# Tuning a minibinder against a biotin attachment protein

The target is a biotin attachment protein from a Chloroflexota bacterium.

Target sequence: MGMQDATIVRWLKNVGDEVLEGEDLVEIETAKVNEVIKAPVAGALTRLAVAEGQLVNVGALLAEIMEKS

Starting binder: SNNYEIMRRVYLMPDNPDITKAVEEALKKIVELIKKYDSDHKIEKEFTDKDGKKFKLIAVAEKEGNSFDVTITIYEGGEPILTPNYIVRKVDQ

Backbone model:
């Protein structure tokens, strides 16, 4: 069992989208609150590793971004 | 111009901003070392969160062909609690 779980509420971006650093990527729901995870870097969103409605544990891969230089 | 591409992986992080900060700082530093030396690298760092809990971070970059496999492991009490991984790829041209 992970230390903390989250459910994927909705993806706010799609594979192929260009994102900016700090741009909203995915809304998640924890036991306490909904949160929005933001892009850590600017780049192209190349993969969504988890689906809406999926329960994930801490340490789960959520997405991949090919970082722009 | 920059000759490296970074496959940035987005992980569900523990609800501990000191851990997130340490991971981001280590990634930035090891990527800088990769760009400068184009070789294997290892970073070890100890840190303490705002509640006084102690952690150890080990970041390892291993060269595999034209790419580096970067693994950052966070330890609490000698046990790994988080191991995000990143790929840094050299782009020639």
């Amino acid at each position: 069992m992970g230390m903390q779980d989250a459910t994927i509420v909705r993806w706010l971006k799609n594979v192929g989208d260009e994102v900016l650093e700090g741009e909203d990527l995915v809304e998640i729901e924890t036991a306490k609150v909904n949160e929005v995870i933001k892009a850590p870097v600017a780049g192209a969103l190349t993969r969504l590793a988890v689906a809406e409605g999926q329960l994930v544990n801490v340490g789960a891969l959520l997405a991949e971004i090919m970082e722009k230089s | 111009s920059n000759n490296y591409e970074i496959m940035r992986r987005v992980y569900l992080m523990p609800d501990n901003p000191d851990i997130t900060k340490a991971v981001e700082e280590a990634l930035k530093k090891i990527v800088e070392l990769i760009k400068k030396y184009d070789s294997d690298h290892k970073i070890e760092k100890e840190f303490t969160d705002k509640d006084g809990k102690k952690f150890k971070l080990i970041a390892v970059a291993e060269k595999e062909g034209n790419s580096f496999d970067v693994t950052i492991t966070i330890y609490e009490g000698g046990e790994p609690i988080l191991t995000p991984n990143y790929i840094v790829r050299k782009v020639d041209q």

All structures and binding effects here come from computer prediction, and none has been measured.

## 1. K42R

Q: The template, meaning the best binder so far, is initially the starting design. Its Lys42, on strand 2, makes no steady target contact. Would K42R be predicted to bind less well?

A: No, about as well. Arg42 also makes no steady contact, and the template stays.

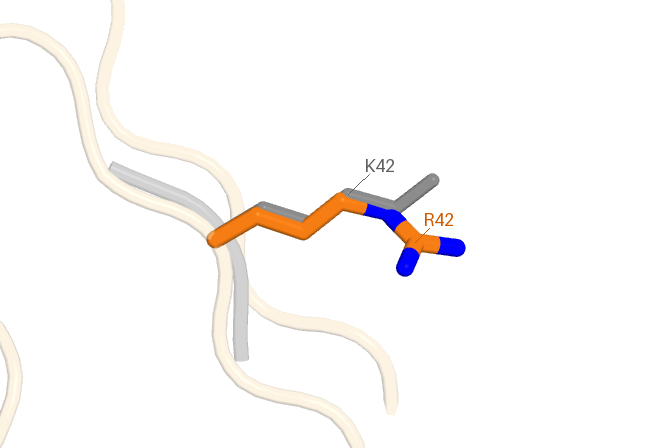
K42R, with the old side chain gray and the new one orange; target residues, blue in these close-ups, are too distant to appear. Throughout, dashed lines are the polar contacts of just the one model drawn; the text follows the consensus of the predictions, so the two can differ.

## 2. N2V

Q: Binder Asn2, in a loop, grazes the target's Ser69. What is the predicted binding consequence of N2V?

A: Essentially unaltered binding. Val2 loses that faint contact, while binder Arg8 gains packing and a salt bridge with target Glu67. The mutation is not kept.

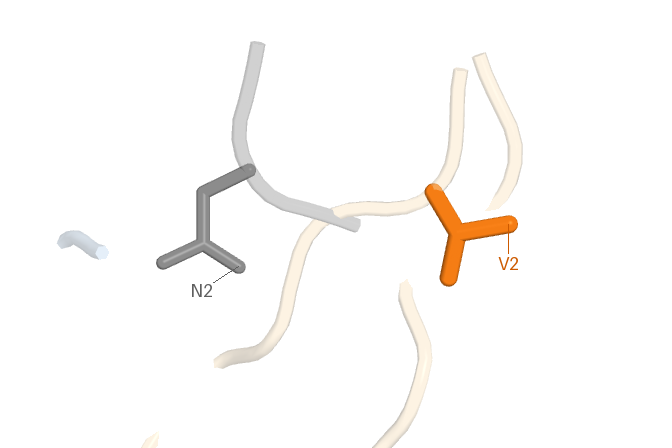
N2V, with the old binder overlaid on the new pose and no target residue nearby.

## 3. V10R

Q: Val10, on binder strand 1, packs against the target's Pro40, Ala63 and Ile65. Does V10R bind less well in the prediction?

A: Yes, less well. Arg10 keeps the backbone hydrogen bonds to target Leu62 and Ala63 and reaches Ile37 and the Lys38 backbone, but stops packing on Ala63 and Ile65. A long, charged side chain probably suits this nonpolar patch poorly.

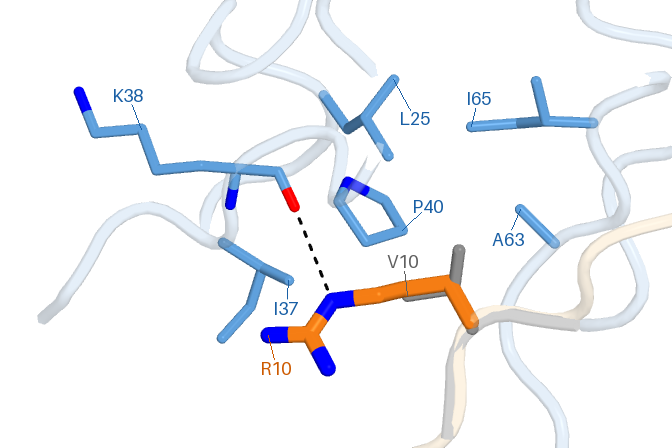
V10R among target Leu25, Ile37, Lys38, Pro40, Ala63 and Ile65.

## 4. V10A and L12M

Q: This variant shrinks Val10 and replaces binder Leu12, a loop residue resting on target Ala6, Val56, Asn57, Val58 and Leu62. Would V10A with L12M be expected to bind less well?

A: Yes, far less well. Ala10 packs only on target Pro40, and Met12 trades Val56 for Ile28. Lost nonpolar packing is a likely cause, though neither mutation can be singled out.

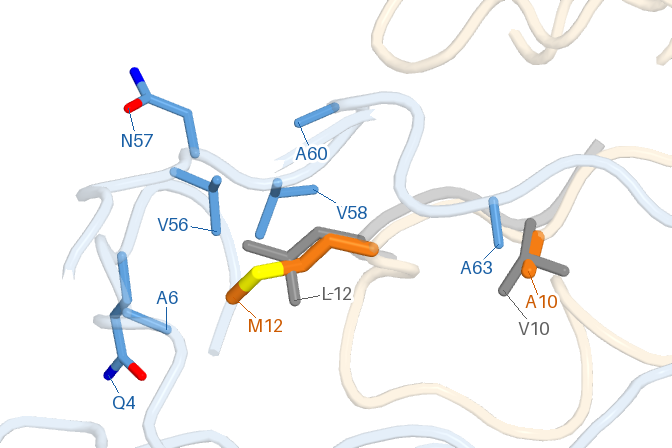
V10A and L12M near target Ala6, Val56, Asn57, Val58 and Ala63.

## 5. Y75F

Q: Tyr75, on binder strand 4, has no steady target contact. How does Y75F affect predicted binding?

A: It is about the same. Phe75, which lacks only the hydroxyl, also stays off the interface. The template is unchanged.

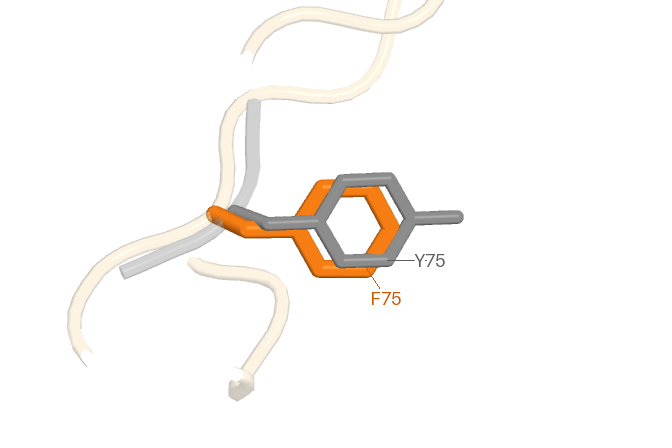
Y75F, with no target residue close enough to draw.

## 6. D15E and L82I

Q: Binder loop residue Asp15 brushes target Gln4, and Leu82, on strand 5, brushes target Val58 and Gly59. Does D15E with L82I weaken predicted binding?

A: No, it holds about level. Ile82 packs on target Gly59, while Glu15 approaches the like-charged target Glu35. The effects may be small or may cancel, and neither mutation is kept.

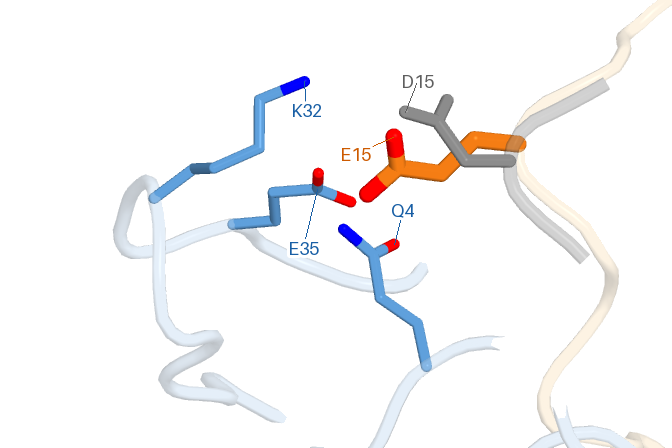
D15E near target Gln4, Lys32 and Glu35.

## 7. R8E

Q: Arg8, on binder strand 1, lies against target Pro40, Val41 and Ile65. Would R8E be predicted to bind less well?

A: Yes, less well. Glu8 keeps that packing but brings a negative charge close to target Glu67, which binder Ile6 stops packing against. Repulsion is the likely explanation.

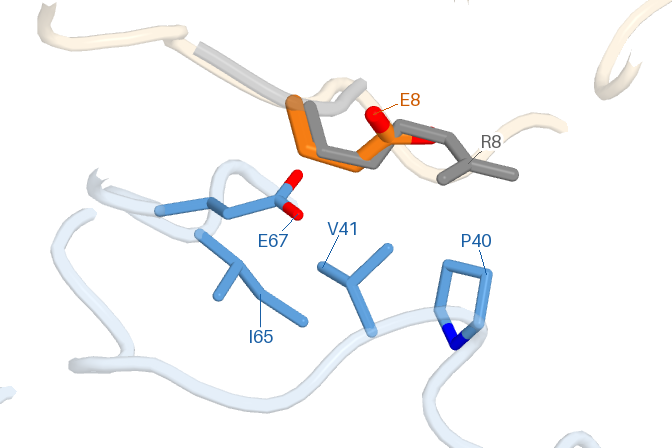
R8E beside target Pro40, Val41, Ile65 and Glu67.

## 8. I6R and V10F

Q: Binder Ile6 packs on target Glu67 and hydrogen-bonds to its backbone, while Val10 covers the Pro40, Ala63 and Ile65 patch. What is the predicted consequence of I6R with V10F?

A: Greatly reduced binding. The complex cannot be modelled with confidence, so new contacts are unknown. The ring may be too bulky for valine's site, but I6R could also be responsible.

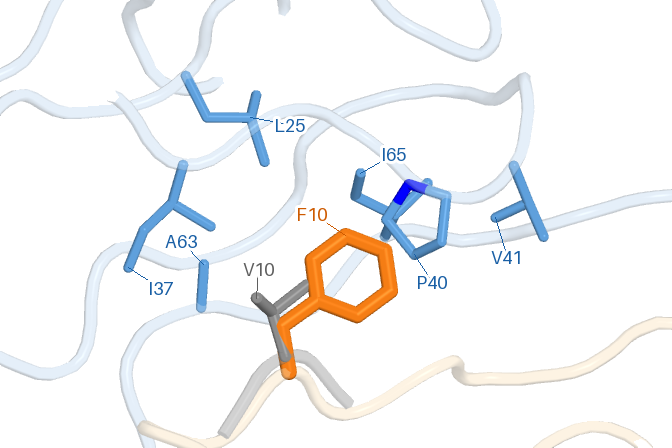
V10F with target Leu25, Ile37, Pro40, Val41, Ala63 and Ile65.

## 9. P14W

Q: Binder Pro14, in the loop after strand 1, rests on target Val58. Does P14W bind less well in the prediction?

A: Yes, less well. Trp14 keeps Val58 and adds target Met1 and Gly2, but binder Arg8 leaves Pro40 and Ile65 and pairs with Glu67. Replacing the rigid proline may disturb how the strand sits.

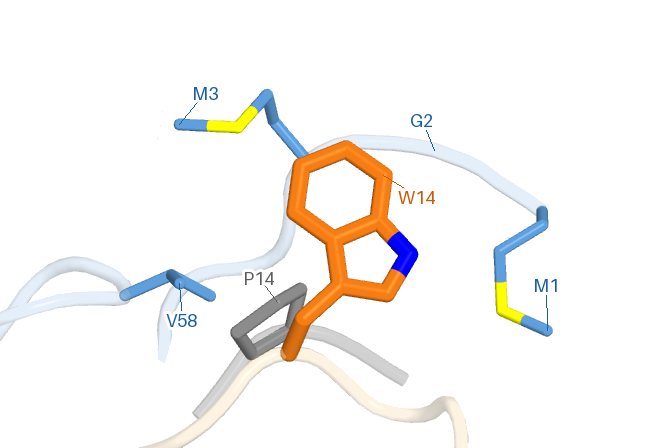
P14W near target Met1, Gly2, Met3 and Val58.

## 10. N2S and D15R

Q: Binder Asn2 and Asp15 lightly touch target Ser69 and Gln4, respectively. Would N2S with D15R be expected to bind less well?

A: No, about as well. Ser2 makes no steady contact, while Arg15 forms a hydrogen bond to target Gln4 and a salt bridge with Glu35. Such peripheral polar contacts may gain little over contact with water. The template stays.

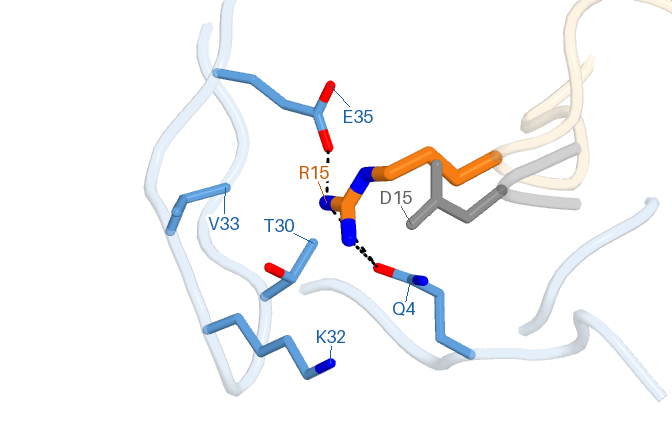
D15R near target Gln4, Thr30, Lys32, Val33 and Glu35.

## 11. R8M and Y11R

Q: Binder Arg8 covers target Pro40, Val41 and Ile65, and Tyr11 packs on target Leu61. What do R8M and Y11R together do to predicted binding?

A: They reduce it sharply. Met8 packs only on Val41. Arg11 touches target Gly59, Ala60 and Leu61 and hydrogen-bonds to the Gly59 backbone, but binder Leu12 loses target Asn57. Thinner packing at position 8 may contribute, though the two effects cannot be separated.

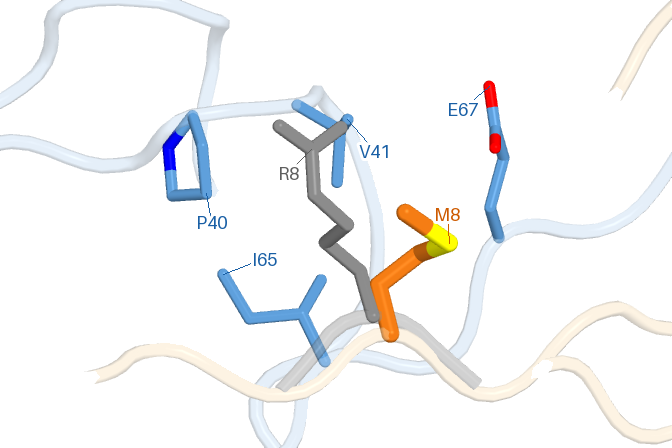
R8M beside target Pro40, Val41, Ile65 and Glu67.

## 12. M7F

Q: Met7, on binder strand 1, packs against target Glu64 and Met66. Does M7F weaken predicted binding?

A: Yes, it does. Phe7 keeps only Met66, and new hydrogen bonds from binder Tyr4 and Lys35 to target Ser69 do not compensate. A rigid ring probably fits poorly across both neighbors.

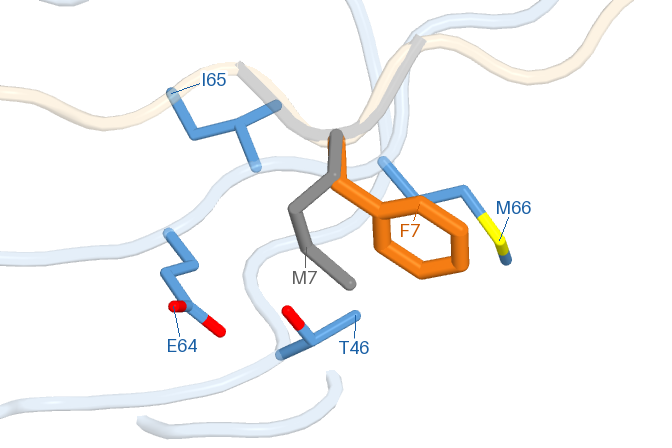
M7F near target Thr46, Glu64, Ile65 and Met66.

## 13. M7I and P80A

Q: Binder Met7 spans target Glu64 and Met66, while Pro80, on strand 5, has no steady target contact. Would M7I with P80A be predicted to bind less well?

A: No, it would bind better, and it becomes the template. Ile7 keeps both contacts, Ala80 makes none, and binder Arg8 gains a salt bridge to target Glu67, also seen in variants that did not improve. Branched isoleucine favors strands, and removing proline may steady another strand, so either mutation could be helping.

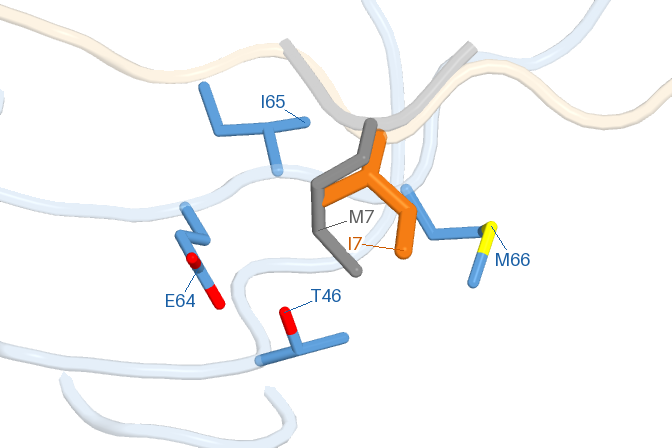
M7I near target Thr46, Glu64, Ile65 and Met66.

## 14. R8I and L12M

Q: Binder Arg8 now touches target Pro40, Val41, Ile65 and Glu67, and Leu12 still sits among target Ala6, Val56, Asn57, Val58 and Leu62. What is the predicted consequence of R8I with L12M?

A: Reduced binding. Ile8 packs only on Val41 and cannot form the salt bridge. Met12 gains target Ile28 but loses Ala6 and Val56. Either loss of packing could be responsible.

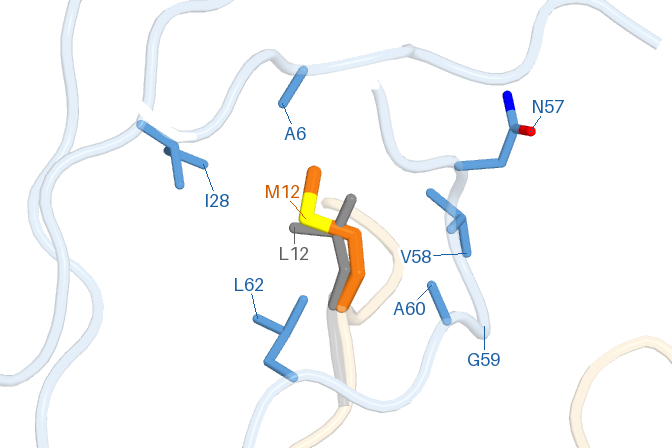
L12M among target Ala6, Ile28, Asn57, Val58, Gly59, Ala60 and Leu62.

## 15. I87T

Q: Ile87, on binder strand 6, makes no steady target contact. Does I87T bind less well in the prediction?

A: No, it binds better and becomes the template. Thr87 makes no steady contact either, so the contacts do not explain the gain.

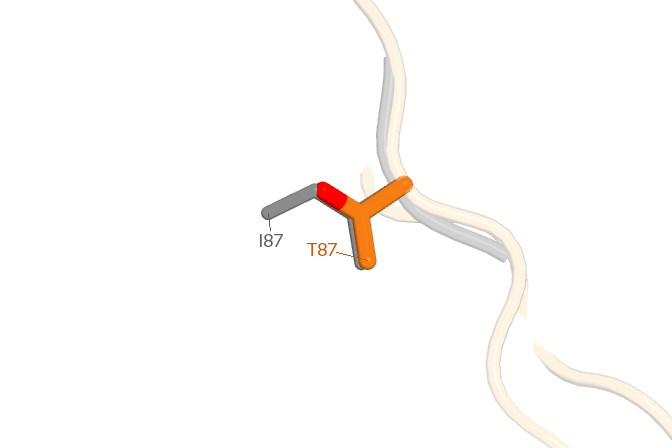
I87T, with no target residue close enough to draw.

## 16. R8F and D38E

Q: Binder Arg8 packs on target Pro40, Val41 and Ile65 and pairs with Glu67, while binder loop residue Asp38 has no steady target contact. Would R8F with D38E be expected to bind less well?

A: No, it would bind better, and both mutations are kept. Phe8 gives up the salt bridge but covers all three nonpolar residues, which Met8 and Ile8 did not. The broad ring plausibly suits this surface, although Glu38, still off the interface, may contribute.

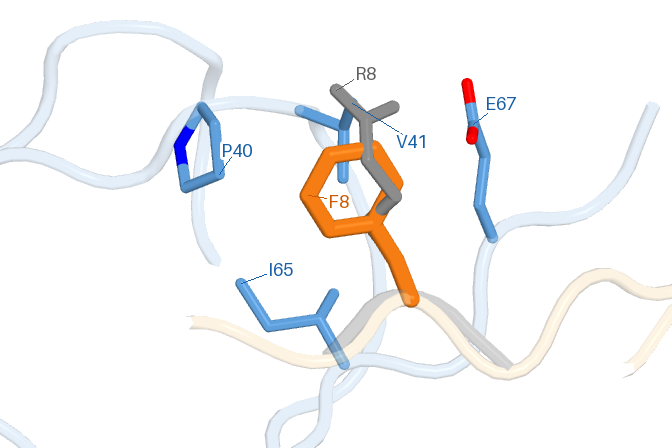
R8F beside target Pro40, Val41, Ile65 and Glu67.

## What this target wants

The best design carries M7I, R8F, D38E, P80A and I87T. It is predicted to bind far better than the starting design, with a confidently modelled interface.

Final binder: SNNYEIIFRVYLMPDNPDITKAVEEALKKIVELIKKYESDHKIEKEFTDKDGKKFKLIAVAEKEGNSFDVTITIYEGGEAILTPNYTVRKVDQ

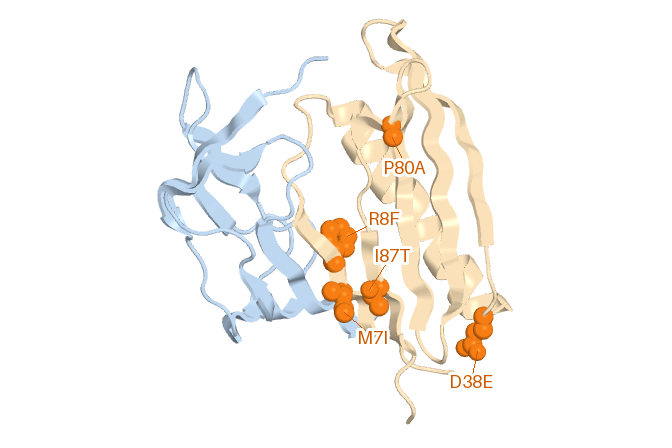
The final complex, with the target pale blue, the binder pale orange and the mutated side chains as orange spheres.

The predictions favor a binder strand paired with the target's last strand, with backbone hydrogen bonds running from binder Tyr4 at target Ser69 to binder Leu12 at target Gly59 and Ala60.

On one face, they favor a broad side chain such as Phe8 over target Pro40, Val41 and Ile65, a compact Val10 against Leu25, Pro40, Ala63 and Ile65, and Leu12 among Ala6, Val56, Val58 and Leu62. On the other, the best design has Ile7 across target Glu64 and Met66, Arg9 in a salt bridge with Glu64, and Tyr11 on Ala60 and Leu61.

They disfavor a negative charge at binder position 8, arginine at 10, and bulky rings at 7 or 14. Every variant that replaced Val10 or Leu12 fared worse, although most carried a second mutation. Extra polar contacts at the rim bring little predicted benefit, while a position away from the interface, such as 87, can still matter.